Student: The target is a nucleotidyltransferase from Cytophagales, with this sequence: MKVLPRSVEKCLADYKDSLEELKDIRDLAKSKGLNEKLEQKIIRVFEITHELALTTIGEYFKKEGRKPFSGSRDATVDAFHEDLIDDGEGWLDMIICRIKYNPIYPEDYQPVLVQNILGRYIKLFENFERKMSAKLGD

The binder is a nanobody, which starts as: EVQLVESGGGLVQPGGSLRLSCVGSGRILSESLLGWYRQAPGQEPEFLARIILGDFLSYADSVKGRFTISRDLAKSTVYLQMDYLKPEDTAVYYCNAYNSRSLEAAWGQGTQVTVSS

What is the site like?

Tutor: It is mostly helical. One stretch of the target supplies R26, A29, K30 and E39, with a loop carrying G33, L34 and N35. Another supplies K100, the loop residue D108, and helical residues from Y109 to G119. All the structures and binding effects we discuss are inferred by computation, not measured.

Student: The first round is Y98S, in the binder's CDR3. What does the tyrosine touch, and what follows?

Tutor: Its contacts are unknown, because the starting design cannot be placed reliably on the target. The mutant is predicted to bind better and becomes the parent, the design that further mutations build on. It has a defined pose, yet S98 makes no lasting target contact. Removing the bulky ring may help indirectly, perhaps by letting CDR3 settle.

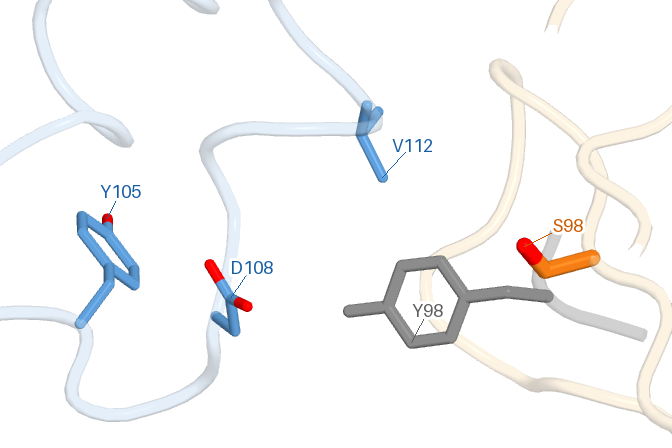
Binder mutation Y98S near target Y105, D108 and V112, with the old side chain gray, the new one orange and target residues blue. Here and below, any dashes link polar atoms that lie close in one sampled model; the text counts only contacts that most of the models share.

Student: What about L57S, in CDR2?

Tutor: Binder L57 forms a backbone-to-backbone hydrogen bond with target L34. With serine, predicted affinity is far lower, so the parent stays. No reliable pose remains. Serine has the same backbone groups, so the leucine side chain may be what holds this segment in position.

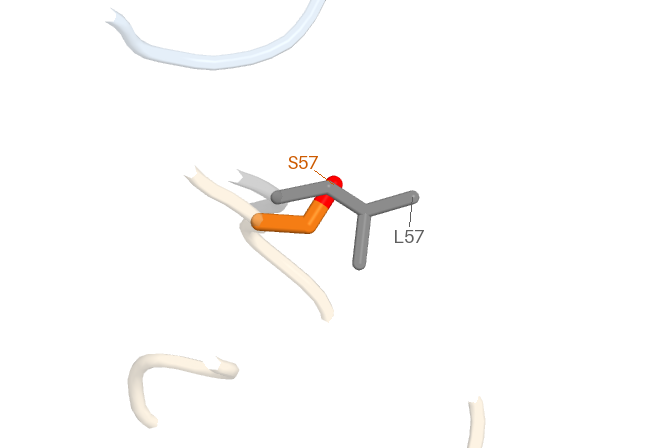
Binder mutation L57S, with no target residue near enough to draw.

Student: And L57I, at the same position?

Tutor: It starts from the same backbone bond to target L34. This mutant is also predicted to bind far worse, has no dependable pose and is dropped. Hydrophobicity alone seems insufficient: isoleucine branches nearer the backbone than leucine and may not support the same local shape.

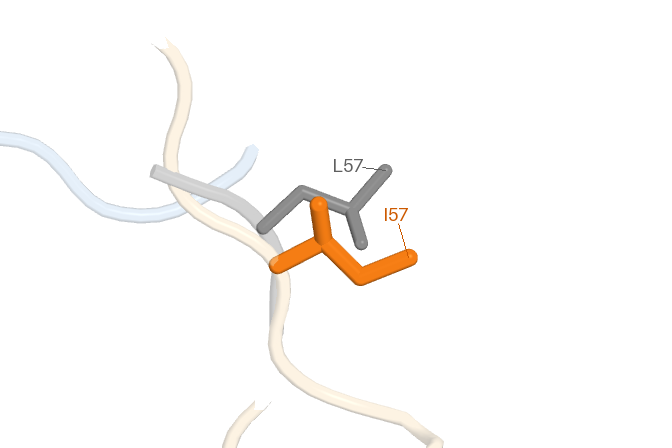
Binder mutation L57I, with no target residue within drawing range.

Student: What does S32L do in CDR1?

Tutor: Binder S32 only grazes target Q115. The mutation is predicted to be harmless but brings no clear gain, and is not kept. Leucine grazes Q115 too, while binder L53 gains contact with target G119 and binder S100 with target Q115. Extra contacts need not raise predicted affinity.

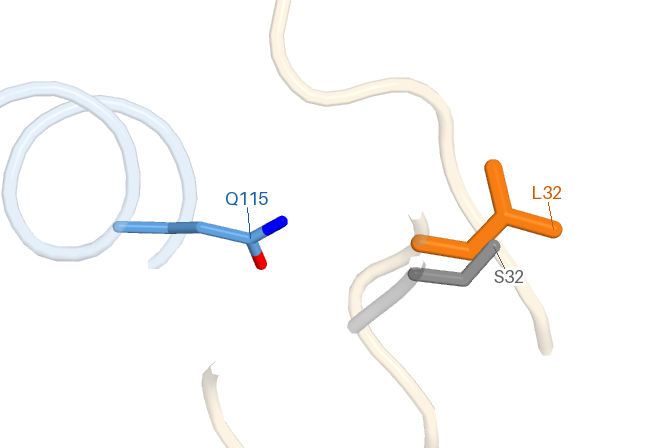
Binder mutation S32L beside target Q115.

Student: How does L53I+F56W fare?

Tutor: In CDR2, L53 rests against target Q115 and L118, and F56 nestles among target R26, A29, K30, L34 and L118. The pair is predicted to be very harmful and is discarded. The binder can no longer be placed with confidence. Tryptophan may be too large, or isoleucine may fit poorly, but this round cannot separate them.

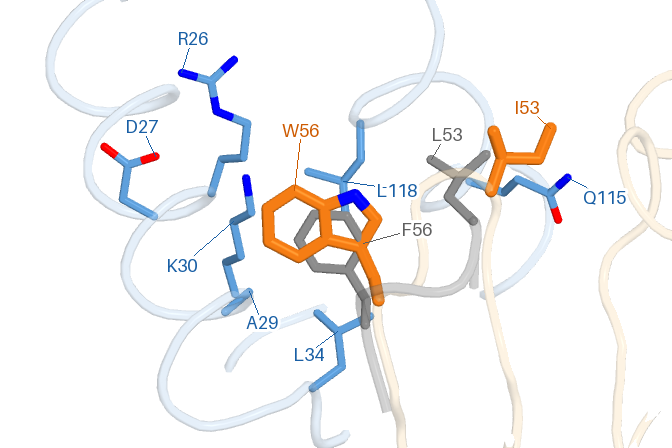
Binder mutations L53I+F56W among target R26, A29, K30, L34, Q115 and L118.

Student: What happens with L57D+L103Y?

Tutor: Binder L57 has its backbone bond to target L34, and L103, in CDR3, lies against target Y109. Predicted affinity is much lower, and the parent stands. The pose becomes uncertain. That fits the other replacements of L57, although the tyrosine could also contribute.

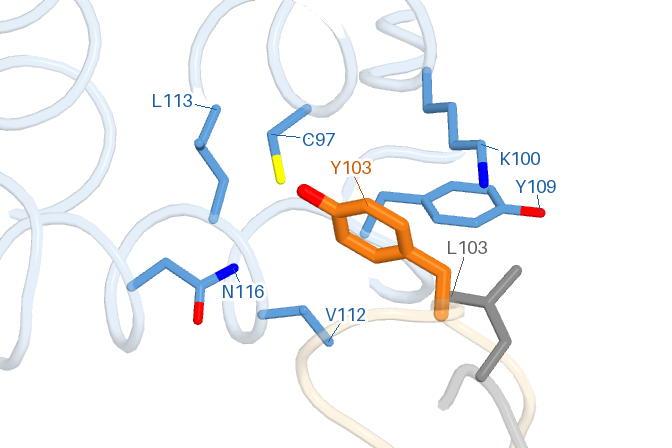
Binder mutation L103Y near target C97, K100, Y109, V112, L113 and N116.

Student: What about L53D by itself?

Tutor: The binder's leucine contacts target Q115 and L118. With aspartate, the design is predicted to bind worse, so leucine stays. No trustworthy pose emerges. A likely reason is that a short, charged side chain is costly to strip of water and a poor partner for the nonpolar L118.

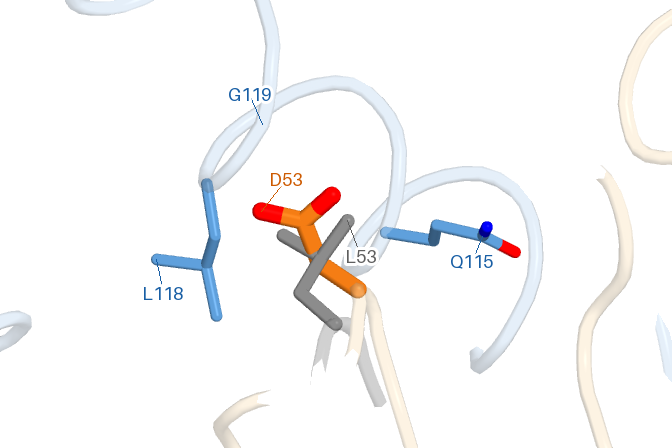
Binder mutation L53D beside target Q115, L118 and G119.

Student: And L53S+D55Q?

Tutor: Binder L53 meets target Q115 and L118, while binder D55 lies against target K30 and forms a salt bridge with it. Predicted affinity is lower, and neither mutation is kept. The pose is again unresolved. Serine offers less nonpolar surface and glutamine lacks the negative charge, so either could be responsible.

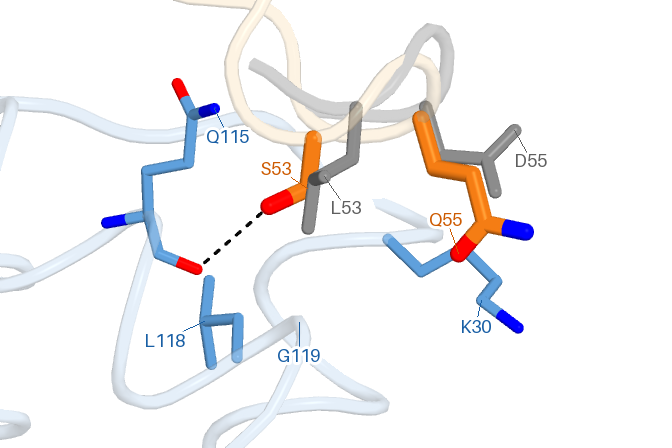
Binder mutations L53S+D55Q with target K30, Q115, L118 and G119.

Student: What comes of L33P, in CDR1?

Tutor: Binder L33 sits against target P111 and V112. The mutant is predicted to bind far better, making Y98S+L33P the parent. Proline keeps those contacts and also reaches target Q115. Its compact ring probably fits this helical surface closely, and its restricted backbone may hold CDR1 in a suitable shape.

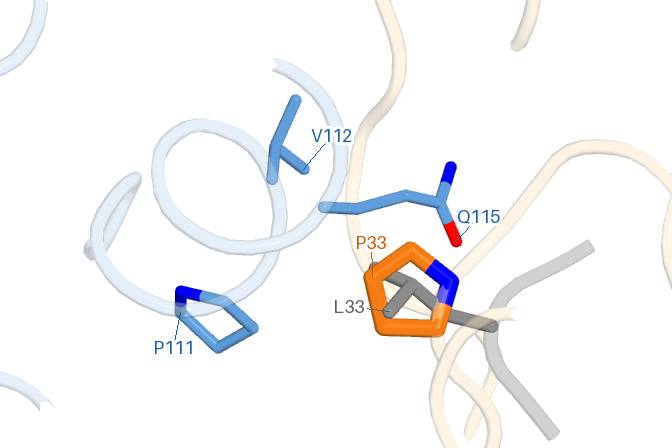
Binder mutation L33P against target P111, V112 and Q115.

Student: How does P33M+N99S compare with that parent?

Tutor: Binder P33 contacts target P111, V112 and Q115, and N99, in CDR3, brushes target E107, Y109 and V112. The combination is predicted to be very harmful and is set aside. Methionine retains only P111, and S99 just brushes Q115. Binder S100 gains contact with Q115, but binder E31 loses its backbone hydrogen bond to that residue, and binder I52 leaves target V114. Losing the proline's fit is a plausible cause, though N99S may share the blame.

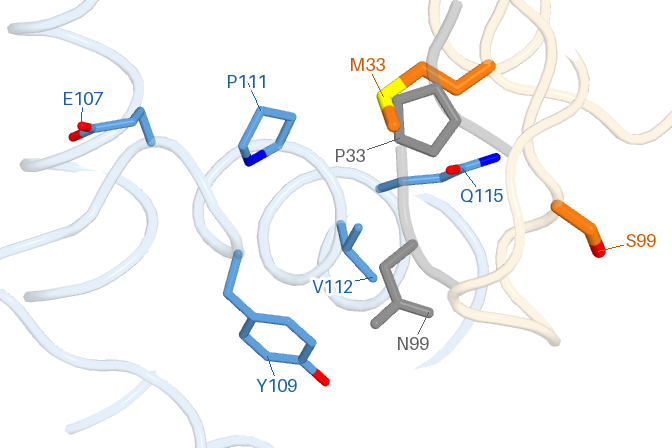
Binder mutations P33M+N99S with target E107, Y109, P111, V112 and Q115.

Student: What does S32F do?

Tutor: Binder S32 still has only a glancing contact with target Q115. Predicted affinity is lower with phenylalanine, so serine remains. The ring hardly engages Q115 either, but CDR2 contacts shift. Binder I52 meets target L34, and binder L53 and G54 gain backbone hydrogen bonds to target Q115 and K30, respectively. Meanwhile L53 leaves target L118, and binder D55 loses its packing and salt bridge with K30. Those losses may outweigh the gains.

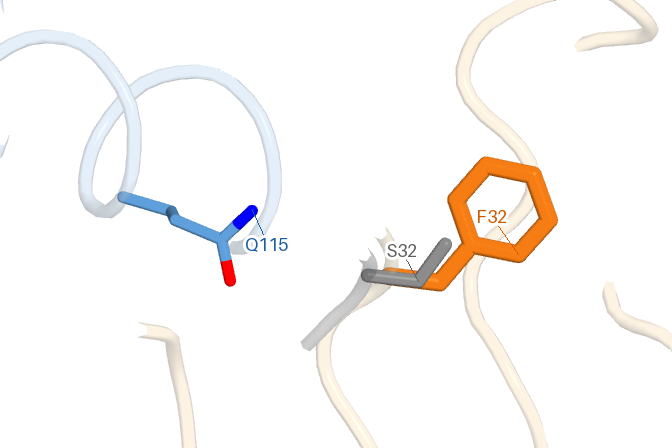
Binder mutation S32F beside target Q115.

Student: And Y59F, in CDR2?

Tutor: Binder Y59 has no persistent contact with the target. Predicted affinity is about the same, and the parent is unchanged. Phenylalanine makes no steady contact either, suggesting that the hydroxyl matters little here.

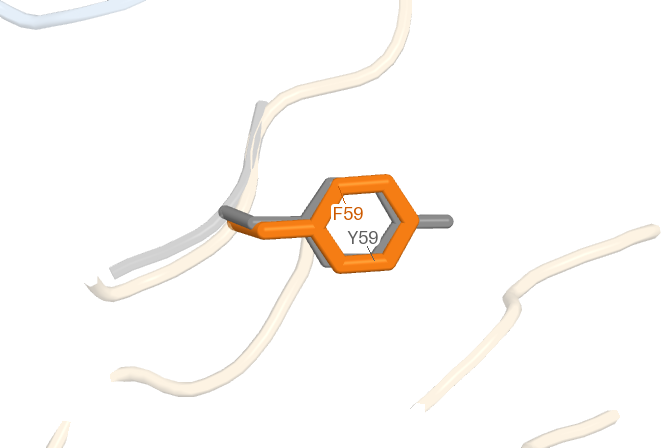
Binder mutation Y59F, with no target residue close enough to show.

Student: What is the prediction for F56E?

Tutor: The binder's ring lies among target R26, A29, K30, L34 and L118. The mutant is predicted to bind far worse and is dropped. It has no reliable pose. Although R26 and K30 are positively charged, their long carbon chains probably join A29, L34 and L118 in a nonpolar pocket that suits a ring more than a carboxylate.

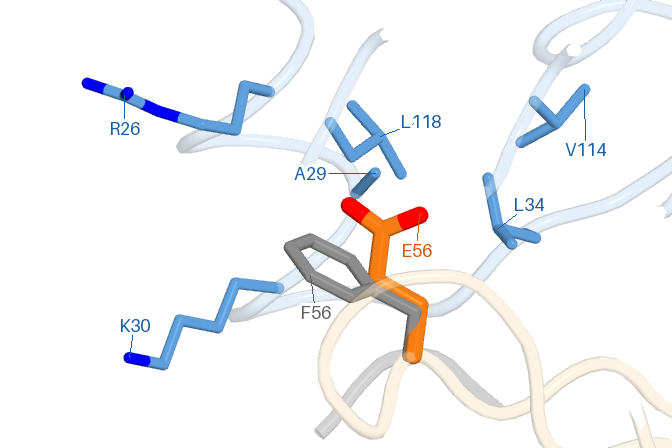
Binder mutation F56E, laid onto the parent's pose, with target R26, A29, K30, L34, V114 and L118.

Student: How about L53P?

Tutor: Binder L53 leans on target Q115 and L118. Proline here is predicted to be very harmful, so the parent holds. It keeps Q115 but loses L118. Binder G54 gains a backbone hydrogen bond to target K30, while binder D55 loses its packing and salt bridge there, much as with S32F. Proline probably lacks leucine's reach and may also reshape CDR2.

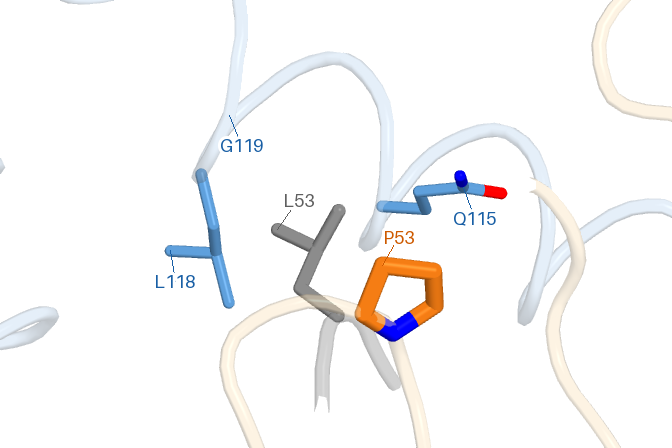
Binder mutation L53P near target Q115, L118 and G119.

Student: What follows from P33L+F56L?

Tutor: Binder P33 covers target P111, V112 and Q115, and F56 occupies the pocket around target A29 and L34. Predicted affinity is far lower, and the pair is rejected. No pose can be assigned confidently. P33L undoes an earlier predicted gain, but the earlier parent with L33 still had a defined pose and differs from this mutant only by F56L. That suggests leucine fills the pocket less well than phenylalanine.

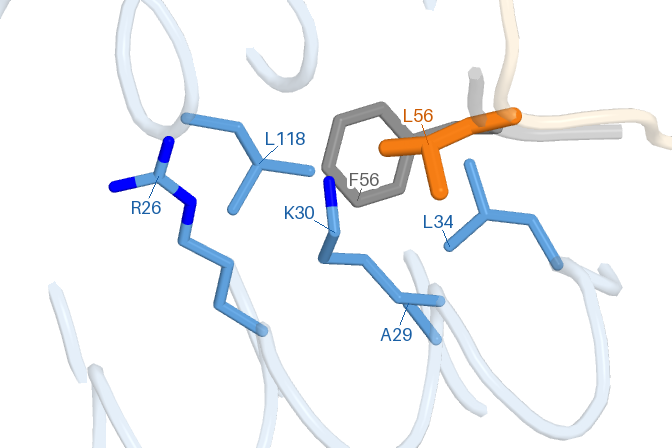
Binder mutation F56L among target R26, A29, K30, L34 and L118.

Student: And S32D?

Tutor: The binder's serine skims target Q115. With aspartate the design is predicted to bind worse, so it is not carried forward. D32 skims Q115 too. Binder F47 gains contact with target E36, and target E39 gains a salt bridge from binder R50 and a hydrogen bond from binder S58. However, binder D55 stops packing against target K30. S32F shares that loss and the neutral S32L, on an earlier parent, does not, so position 32 may act indirectly through CDR2.

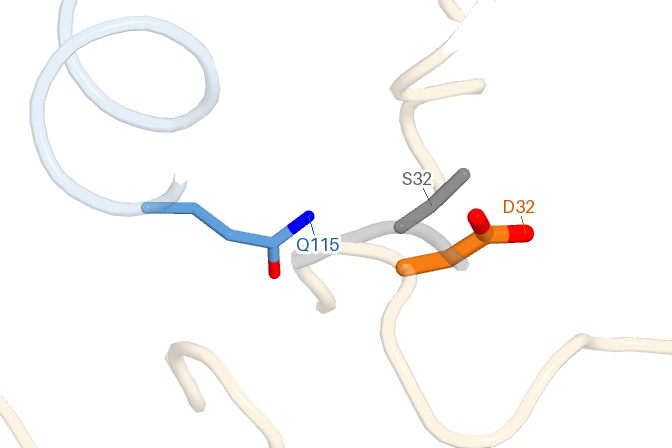
Binder mutation S32D beside target Q115.

Student: What happens with R101K+L103G, in CDR3?

Tutor: Binder R101 lies against target D93 and forms a salt bridge with it, while L103 has no stable target contact in this parent. The pair is predicted to be helpful and gives the new parent. K101 makes a backbone hydrogen bond to target K100 in place of the D93 contacts, and G103 lightly touches target D108, Y109 and V112. Glycine's small size and flexibility may let the loop lie differently, but neither mutation can be credited alone.

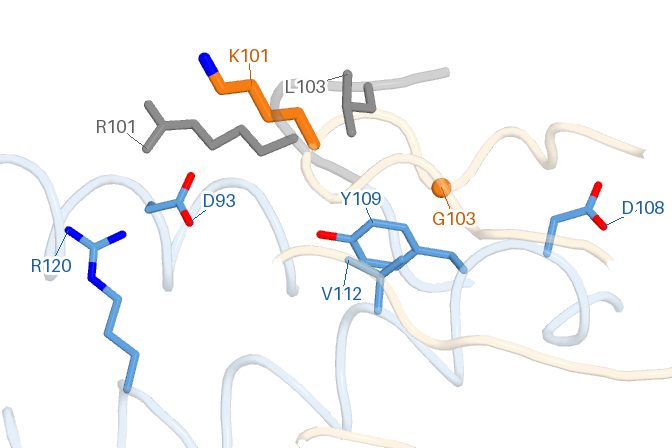
Binder mutations R101K+L103G with target D93, D108, Y109, V112 and R120.

Student: Which design is best overall?

Tutor: The one carrying L33P+Y98S+R101K+L103G. It is predicted to bind far better than the start, with a confidently modelled interface. Its sequence is: EVQLVESGGGLVQPGGSLRLSCVGSGRILSESPLGWYRQAPGQEPEFLARIILGDFLSYADSVKGRFTISRDLAKSTVYLQMDYLKPEDTAVYYCNASNSKSGEAAWGQGTQVTVSS

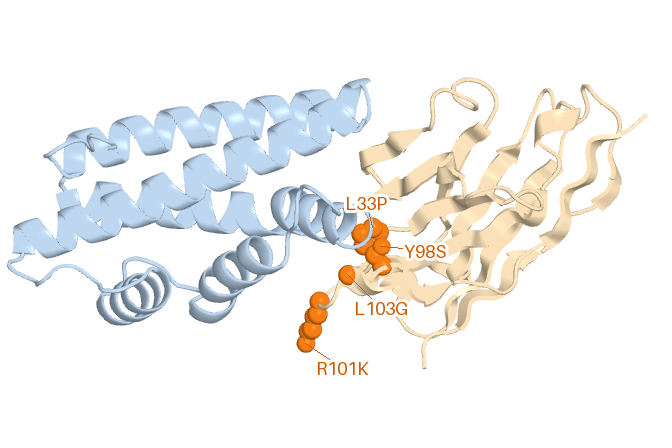
The final complex, with the target pale blue, the binder pale orange and side chains that differ from the start as orange spheres.

Student: So what does this target want from a binder?

Tutor: The predictions favor closely fitted nonpolar side chains in CDR1 and CDR2. That means proline at 33 against target P111, V112 and Q115, leucine at 53 reaching target L118, and phenylalanine at 56 among target R26, A29, K30, L34 and L118. They also favor leucine at 57, whose backbone pairs with target L34, and probably an acidic residue at 55 for target K30.

Binder E31 and S58 add hydrogen bonds to target Q115 and L34, respectively, while binder R50 meets target P111 and binder I52 meets target V114 and Q115, though no round tests these positions. In CDR3, the predictions favor serine over tyrosine at 98, and lysine at 101 together with glycine at 103.

They argue against acidic residues at 53 or 56, proline at 53, and phenylalanine or aspartate at 32. Even similar side chains deserve caution in CDR2, where isoleucine is predicted to be a poor substitute for L57.